User: The target is a CAP domain-containing protein from Flavobacteriaceae, possibly a single domain of it: MASEITEDYTIDLNLAKETNWEMAEEITYYINQHRASVGLNPIVIDQQHASAYAVEHTKYMIAIENMNHDNFYYRQQALTYQGAQRVGENVAFGYQDGQSVVRAWLNSPSHKRNIEGDYTHSGFGIVQNSNGSYYFTQLFYKN

The starting binder is a nanobody: DVQLQASGGGSVQAGGSLRLSCVASQNIFRNAVMGWYRQVPGSQRERVALILTRIRNYAGSVEGRFTISRDNAKNSIYLQMNNLKPEDSAVYYCRAYYKDDYWGQGTQVTVSS

A model of the two together, with the target as the first chain:
């Protein structure tokens, strides 16, 4: 399986509108509850560029029917071009609400490291496949 | 509702080229994942190429020989198939995913030795 991306950093910001914002807010609430409990600053939602890139990746995962971090390097480059100092990414499939996905990520050491990472913002791609199941991408970055 | 119209199939000798076209409605073009799949009788349909915004994805068996592209003005995607081999013979289907899956009718590609 091979993927190819043009080096075009211009993304359609309307992609961000496809995400489930109610669930994104719920995820952010539980992530920030956890971050507060360990003495970390809250993360703010980026409803524009980071969410557009996250939706793009989520739609890719839906199309190939597989969770992955394919092309993460290009999402990282795109956000770095926008001024980000560091970028992280969590993905998920099959959860029906924000609390359950955050619980699962906190039980996974690699995902928990991102939730506890030195980040300031995150964007969300939360999109249903044709069976009604959600795929999730959360892109974290430090301004 | 979504309509997909695929065309461009035909017969060629090994080493030849063909270009498939698929026209999609305006409603799915903006945000759809578009792609080409192929199927030989008795086998499952397999992914050949996908396009989503700036992302292109290819099956390993066609990488370097096939190119997917998009023409926004014509609401179309294309599959340029170069250096065709007999194993590329199949019915090729255009697919769009936008909330639901939509499939075009197939177009036959036959590559002879």
């Amino acid at each position: 399986m091979a993927s190819e991306i043009t080096e075009d950093y211009t993304i359609d910001l309307n992609l961000a509108k496809e995400t489930n914002w109610e669930m994104a807010e719920e995820i952010t609430y539980y992530i920030n509850q956890h971050r507060a409990s360990v003495g970390l600053n809250p993360i703010v939602i980026d409803q524009q560029h980071a969410s557009a890139y996250a939706v793009e990746h989520t739609k890719y995962m839906i199309a190939i029917e597989n969770m992955n971090h394919d092309n993460f390097y290009y999402r990282q480059q795109a956000l770095t071009y926008q001024g980000a100092q560091r970028v992280g990414e969590n993905v998920a499939f099959g959860y029906q609400d924000g609390q359950s996905v955050v619980r699962a990520w906190l039980n996974s050491p690699s995902h928990k490291r991102n939730i506890e990472g030195d980040y300031t913002h995150s964007g969300f791609g939360i999109v249903q496949n044709s069976n009604g199941s959600y795929y999730f991408t959360q892109l974290f970055y430090k301004n | 509702d979504v309509q997909l119209q695929a065309s461009g199939g035909g017969s060629v000798q090994a080493g030849g080229s063909l270009r498939l076209s698929c026209v999609a409605s305006q409603n799915i073009f903006r945000n759809a994942v578009m792609g080409w799949y192929r199927q030989v009788p008795g086998s499952q349909r397999e992914r050949v190429a996908l396009i989503l915004t700036r992302i292109r994805n290819y099956a390993g068996s066609v990488e370097g020989r096939f190119t997917i592209s998009r023409d926004n003005a014509k609401n179309s995607i294309y599959l340029q198939m170069n250096n065709l081999k007999p194993e590329d013979s199949a019915v090729y289907y255009c697919r769009a995913y936008y909330k639901d899956d939509y499939w075009g009718q197939g177009t036959q590609v036959t590559v002879s030795s």

How does it sit?

Model: With each chain numbered sequentially, CDR2 lies against the target's E56, K59 and Y60 and hydrogen-bonds along its N-terminal stretch. CDR1 meets the target's K59 and A63, CDR3 reaches I62 and Q128 to S130, and the framework touches M1, A2 and I64. All structures and binding outcomes here are computed by a model, not measured.

User: In CDR3, K99 only grazes the target's S130. What does K99T do?

Model: Predicted binding is reduced. The model cannot place this complex with confidence, so no contacts are available to explain the drop.

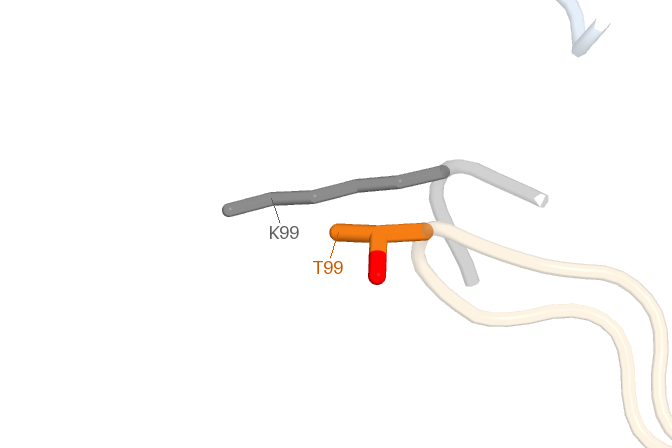
K99T, with no target residue near enough to draw; close-ups show the old side chain in gray, the new one in orange and target residues in blue. The close-ups each come from a single predicted structure, whose polar contacts are dashed; only those that persist from model to model count as bonds in the text.

User: What about K99G, removing that lightly engaged side chain altogether?

Model: Predicted binding is unchanged, so the starting design remains the parent. G99 has no lasting target contact, while the binder's R30 gains a salt bridge to the target's D12. The lysine seems dispensable, which suggests the threonine result reflects something other than its loss.

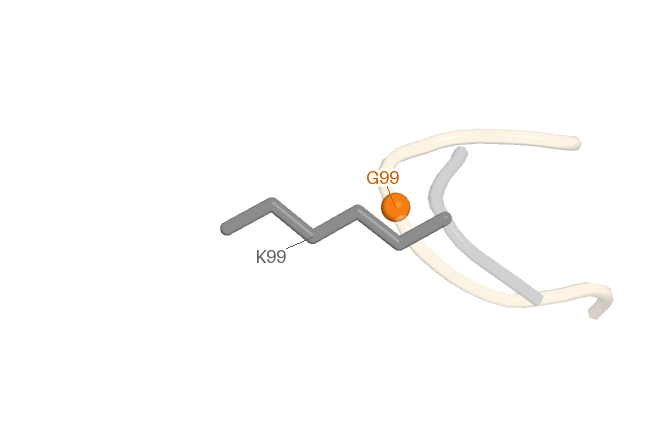
K99G, with no target residue close enough to show.

User: L52 in CDR2 rests against the target's E56, K59 and Y60. How does L52V fare?

Model: It is expected to enhance affinity and becomes the parent. V52 keeps the target's K59 and Y60, and the binder's T53 now reaches the target's L15. A shorter, still hydrophobic side chain may let the loop settle more snugly against the helix.

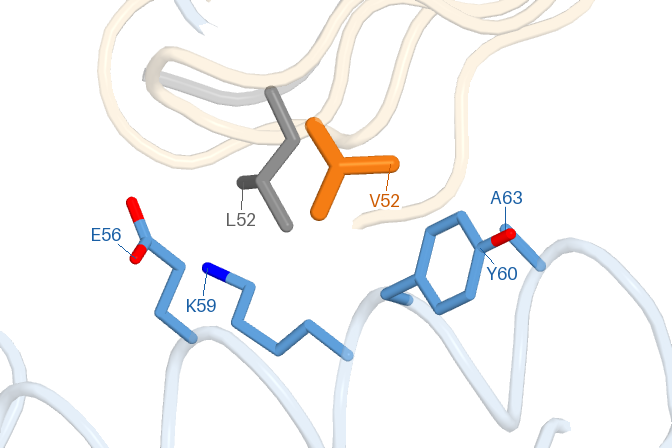
L52V beside the target's E56, K59, Y60 and A63.

User: R95 in CDR3 just brushes the target's A63. And R95V?

Model: It ranks far lower. V95 makes no persistent target contact, and the binder's Y97 loses its packing against the target's I62 and N129. The arginine may hold CDR3 in shape, a role that its faint direct contact would conceal.

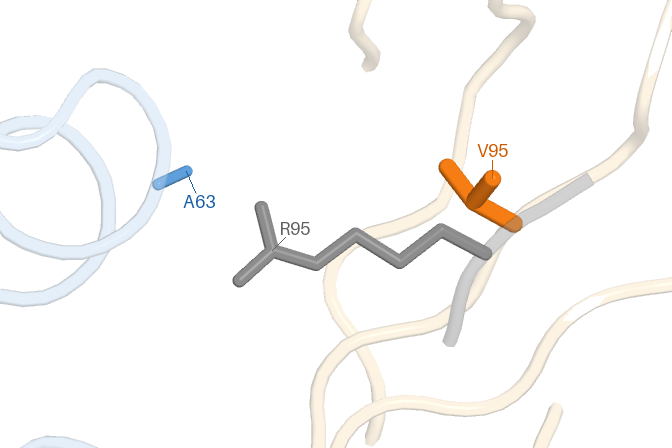
R95V near the target's A63.

User: In the parent, R54 of CDR2 forms a salt bridge with the target's E56, lies against I11 and Y74, and hydrogen-bonds to Y74 and the T6 backbone. What happens with R54Y?

Model: Predicted binding is sharply reduced. Y54 hydrogen-bonds only to the target's T10 backbone. The binder's I55 gains the target's Y74 but loses I5, and the binder's V52 and T53 also shed contacts. A rigid, neutral ring probably suits this acidic pocket less well than a flexible cation.

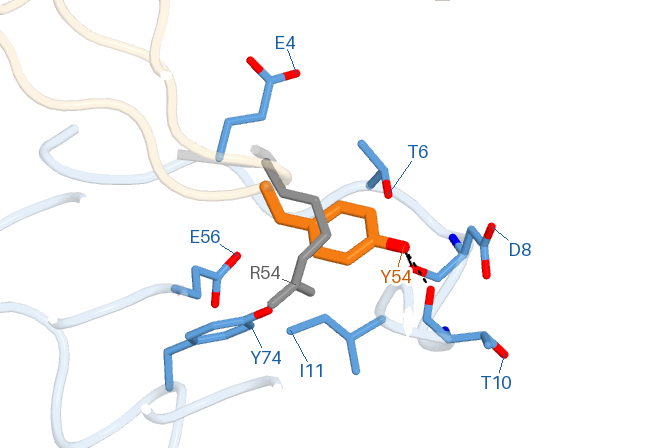
R54Y among the target's E4, T6, D8, T10, I11, E56 and Y74.

User: Its neighbour I55 contacts the target's I5, E56 and Y60. How does I55V compare?

Model: By the model, it is much less likely to bind. V55 retains the target's E56 and Y60 but misses I5, and the binder's N57 loses its hydrogen bond to the target's S3. The binder's N31 gains the target's L15. Isoleucine's extra carbon may help pin the target's N-terminal stretch against CDR2.

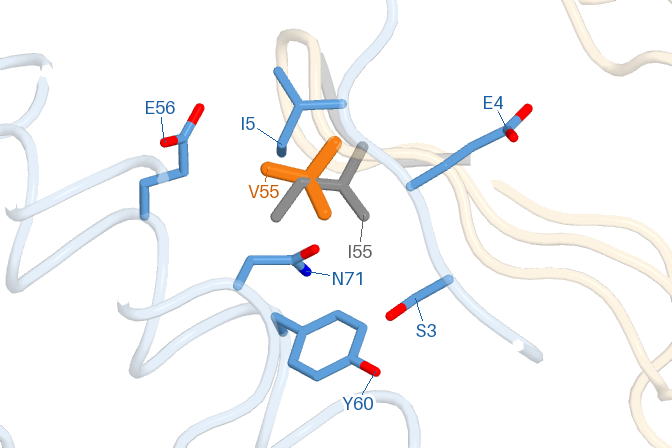
I55V with the target's S3, E4, I5, E56, Y60 and N71.

User: Y97 in CDR3 lies against the target's I62, N129 and S130 and hydrogen-bonds to the Q128 backbone. What about Y97W?

Model: This ranks higher, so the parent now carries L52V+Y97W. W97 gives up the hydrogen bond and sits against the target's K59 and I62. The broad indole probably covers the isoleucine and the lysine's hydrocarbon stem well enough to outweigh the lost polar contact.

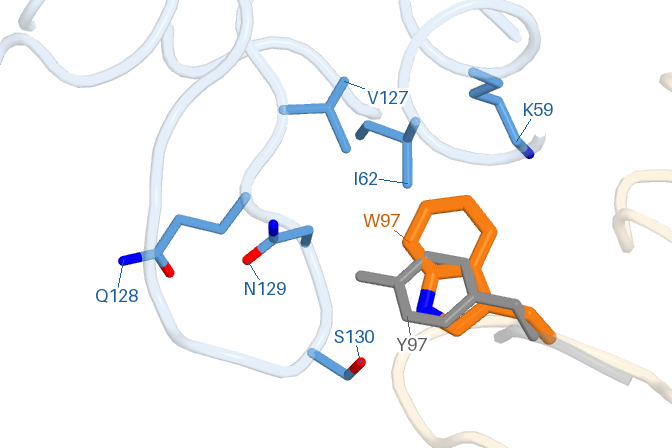
Y97W beside the target's K59, I62, V127, Q128, N129 and S130.

User: In this parent, K99 has no stable target contact. What does K99G do here?

Model: Predicted binding stays about level, and the edit is not kept. G99 is also out of contact, though the binder's N31 gains a hydrogen bond to the target's D12. The lysine appears to add little in either background.

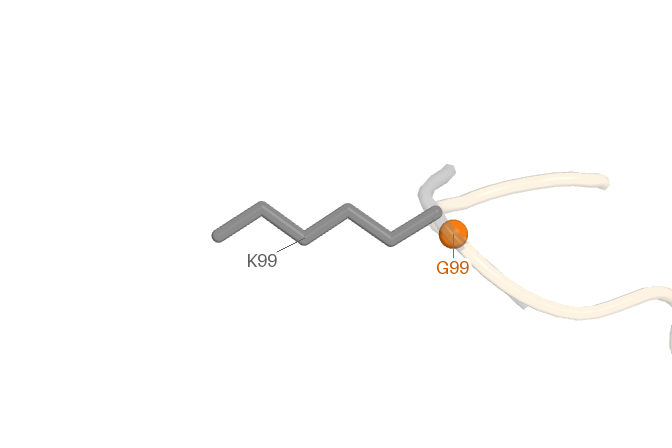
K99G, with no target residue within drawing distance.

User: N31 in CDR1 touches the target's L15 and hydrogen-bonds through its backbone to K59. And N31K?

Model: It ranks about the same. K31 loses the target's L15 but keeps the bond to K59, as a main-chain bond can with many side chains. The added charge finds no steady partner despite acidic residues nearby.

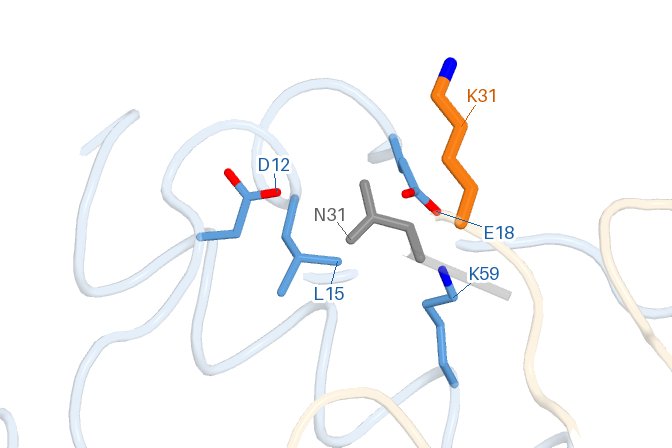
N31K near the target's D12, L15, E18 and K59.

User: R56 in CDR2 pairs backbone to backbone with the target's E4 and leans against T6. How does R56S do?

Model: No real change in affinity is expected. S56 holds neither contact and the binder's T53 loses the target's L15, while the binder's L50 and N57 gain the target's I64. These shifts may offset one another, or the arginine's contacts may simply matter little.

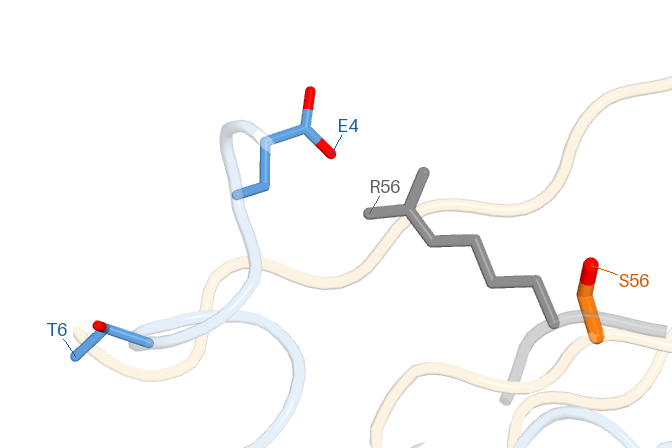
R56S beside the target's E4 and T6.

User: Back at N31, with its contacts to the target's L15 and K59, what about N31L?

Model: The ranking hardly moves. L31 lies against the target's D12 and L15 and keeps the backbone bond to K59. With asparagine, lysine and leucine ranking alike, this position seems to contribute mostly through its main chain.

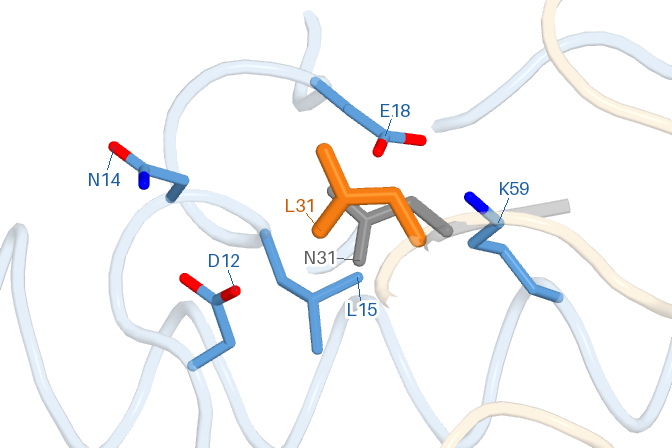
N31L among the target's D12, N14, L15, E18 and K59.

User: R30 in CDR1 has a salt bridge to the target's D12. What does R30H do?

Model: Predicted binding is essentially unchanged, although H30 keeps no regular target contact. The bridge is probably exposed to water, where a charge pair often contributes little.

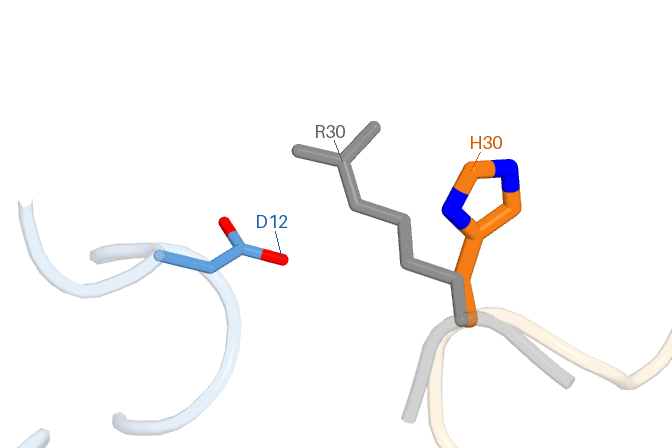
R30H near the target's D12.

User: T53 in CDR2 touches the target's L15 and E56 and hydrogen-bonds to E56. How does T53R fare?

Model: It is expected to reduce affinity greatly. R53 forms a salt bridge with the target's E56, bonds to the T10 backbone and touches I11. The binder's N31 gains a bond to the target's D12, but the binder's V52 loses the target's K59. The new contacts look favorable and don't explain the drop; the long side chain may crowd the binder's R54 and unseat the loop.

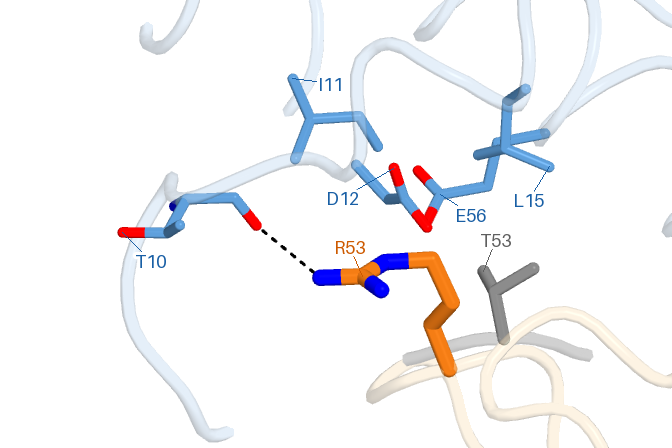
T53R with the target's T10, I11, D12, L15 and E56.

User: L50 in CDR2 rests against the target's A63. And L50Y?

Model: That ranks much lower. Y50 still touches the target's A63, and the binder's N31 gains the bond to the target's D12, so the contacts offer no clear cause. The ring may be too bulky for this spot.

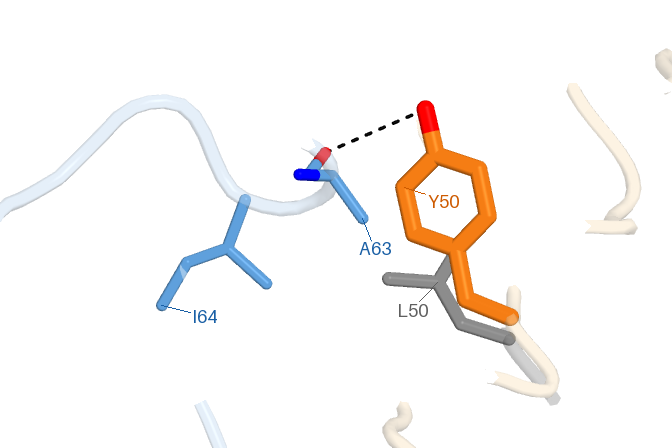
L50Y beside the target's A63 and I64.

User: R54 now touches the target's E7, I11 and Y74, hydrogen-bonds to Y74 and the D8 backbone, and bridges to E56. What happens with R54K?

Model: Predicted binding is improved, making L52V+R54K+Y97W the parent. K54 gives up the salt bridge, hydrogen-bonds to the backbone of the target's E7, D8 and T10, and stays against Y74. The binder's I55 and N31 gain the target's Y74 and D12 respectively, while contacts with the target's M1, E4 and L15 drop away elsewhere. Lysine's compact charged tip probably fits among the loop's carbonyl oxygens better than arginine's flat one, a role tyrosine cannot fill.

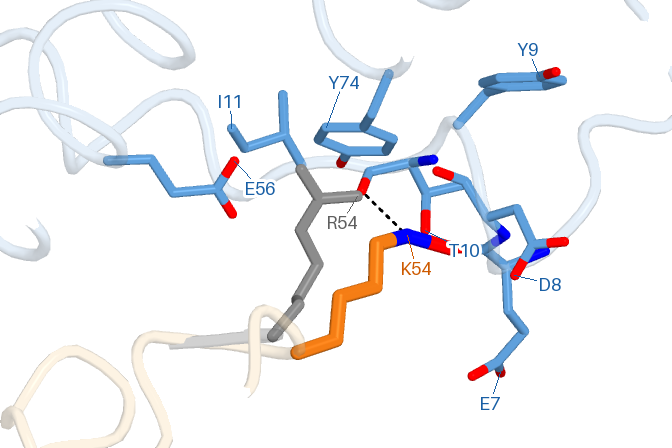
R54K among the target's E7, D8, Y9, T10, I11, E56 and Y74.

User: Y98 in CDR3 only skims the target's E18 and K59. What about Y98H?

Model: It ranks level with the parent. H98 settles against the target's E18 and the binder's V52 gains the target's E56, while the binder's N31 loses the target's D12 and L15. These look like minor exchanges, mostly at the rim.

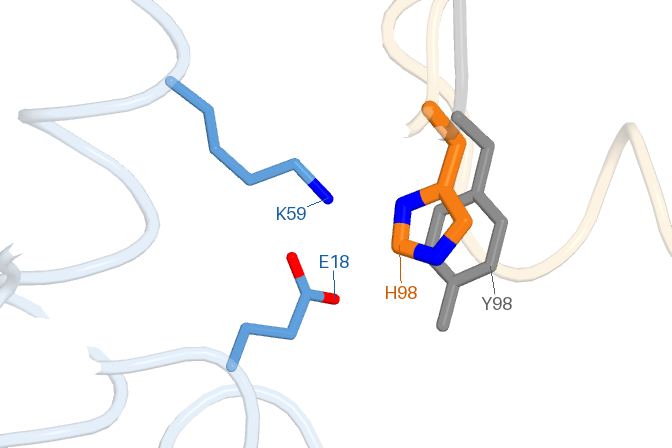
Y98H near the target's E18 and K59.

User: V52 sits against the target's K59 and Y60. How does V52A compare?

Model: The model finds it far less likely to bind. A52 loses both and only grazes the target's E56, which the binder's I55 also loses. New contacts from the binder's K54, I55 and R95 to the target's D8, N71 and A63 do not compensate. Valine seems the best fit of the three sizes, with leucine somewhat large and alanine too small to fill the space.

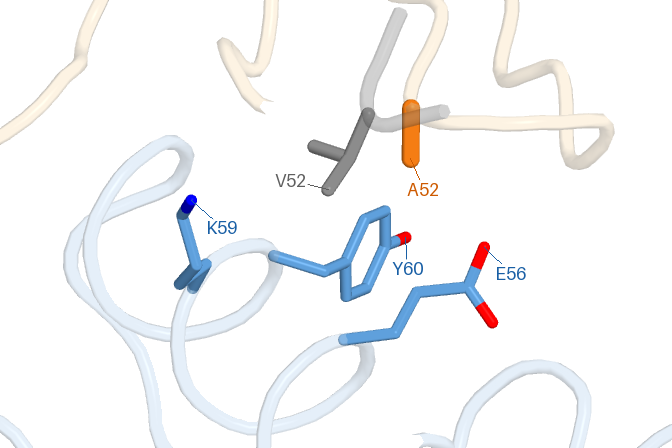
V52A beside the target's E56, K59 and Y60.

User: And Y98K, replacing the ring that lightly touches the target's E18 and K59?

Model: Predicted binding is about the same, so the parent stays. K98 forms no lasting contact, even with the target's E18, and the binder's V52 picks up the target's E56. Position 98 appears tolerant.

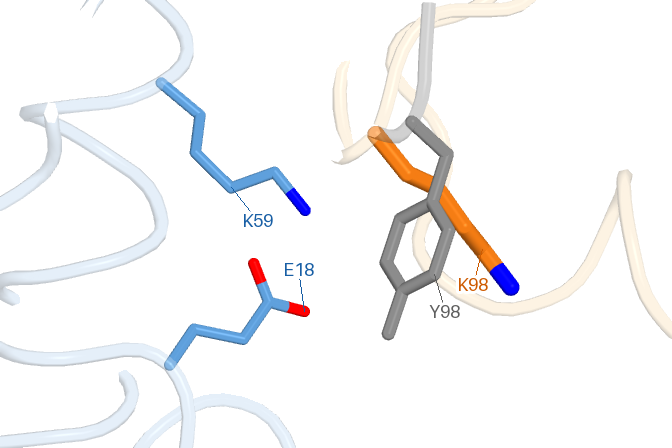
Y98K with the target's E18 and K59.

User: Which design comes out best?

Model: L52V+R54K+Y97W ranks far higher than the start, and its predicted interface is confident. Its sequence is: DVQLQASGGGSVQAGGSLRLSCVASQNIFRNAVMGWYRQVPGSQRERVALIVTKIRNYAGSVEGRFTISRDNAKNSIYLQMNNLKPEDSAVYYCRAWYKDDYWGQGTQVTVSS

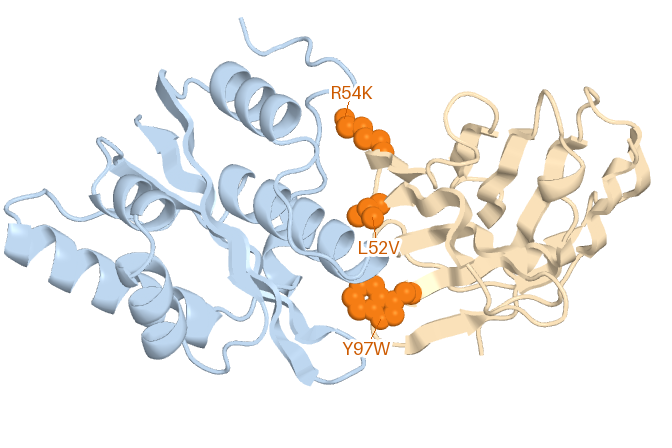
The final complex, with the target in pale blue, the binder in pale orange and the side chains that differ from the start as orange spheres.

User: So what does this target want from a binder?

Model: The predictions favor a closely fitted CDR2 against the target's helix from E56 to I64. On the binder, that means leucine at 50, valine at 52 against the target's K59 and Y60, a small hydrogen-bonding threonine at 53 facing the target's E56, and isoleucine at 55. They also favor lysine at 54 for the backbone carbonyls of the target's E7, D8 and T10, tryptophan at 97 over the target's K59 and I62, and keeping R95, probably as support for CDR3.

They disfavor tyrosine at binder positions 50 and 54, arginine at 53, shrinking V52 or I55, valine at 95 and, with an uncertain structure, threonine at 99. The edits tried at 30, 31, 56 and 98 make little difference. Predicted affinity seems to depend more on how well the central side chains fit than on adding salt bridges.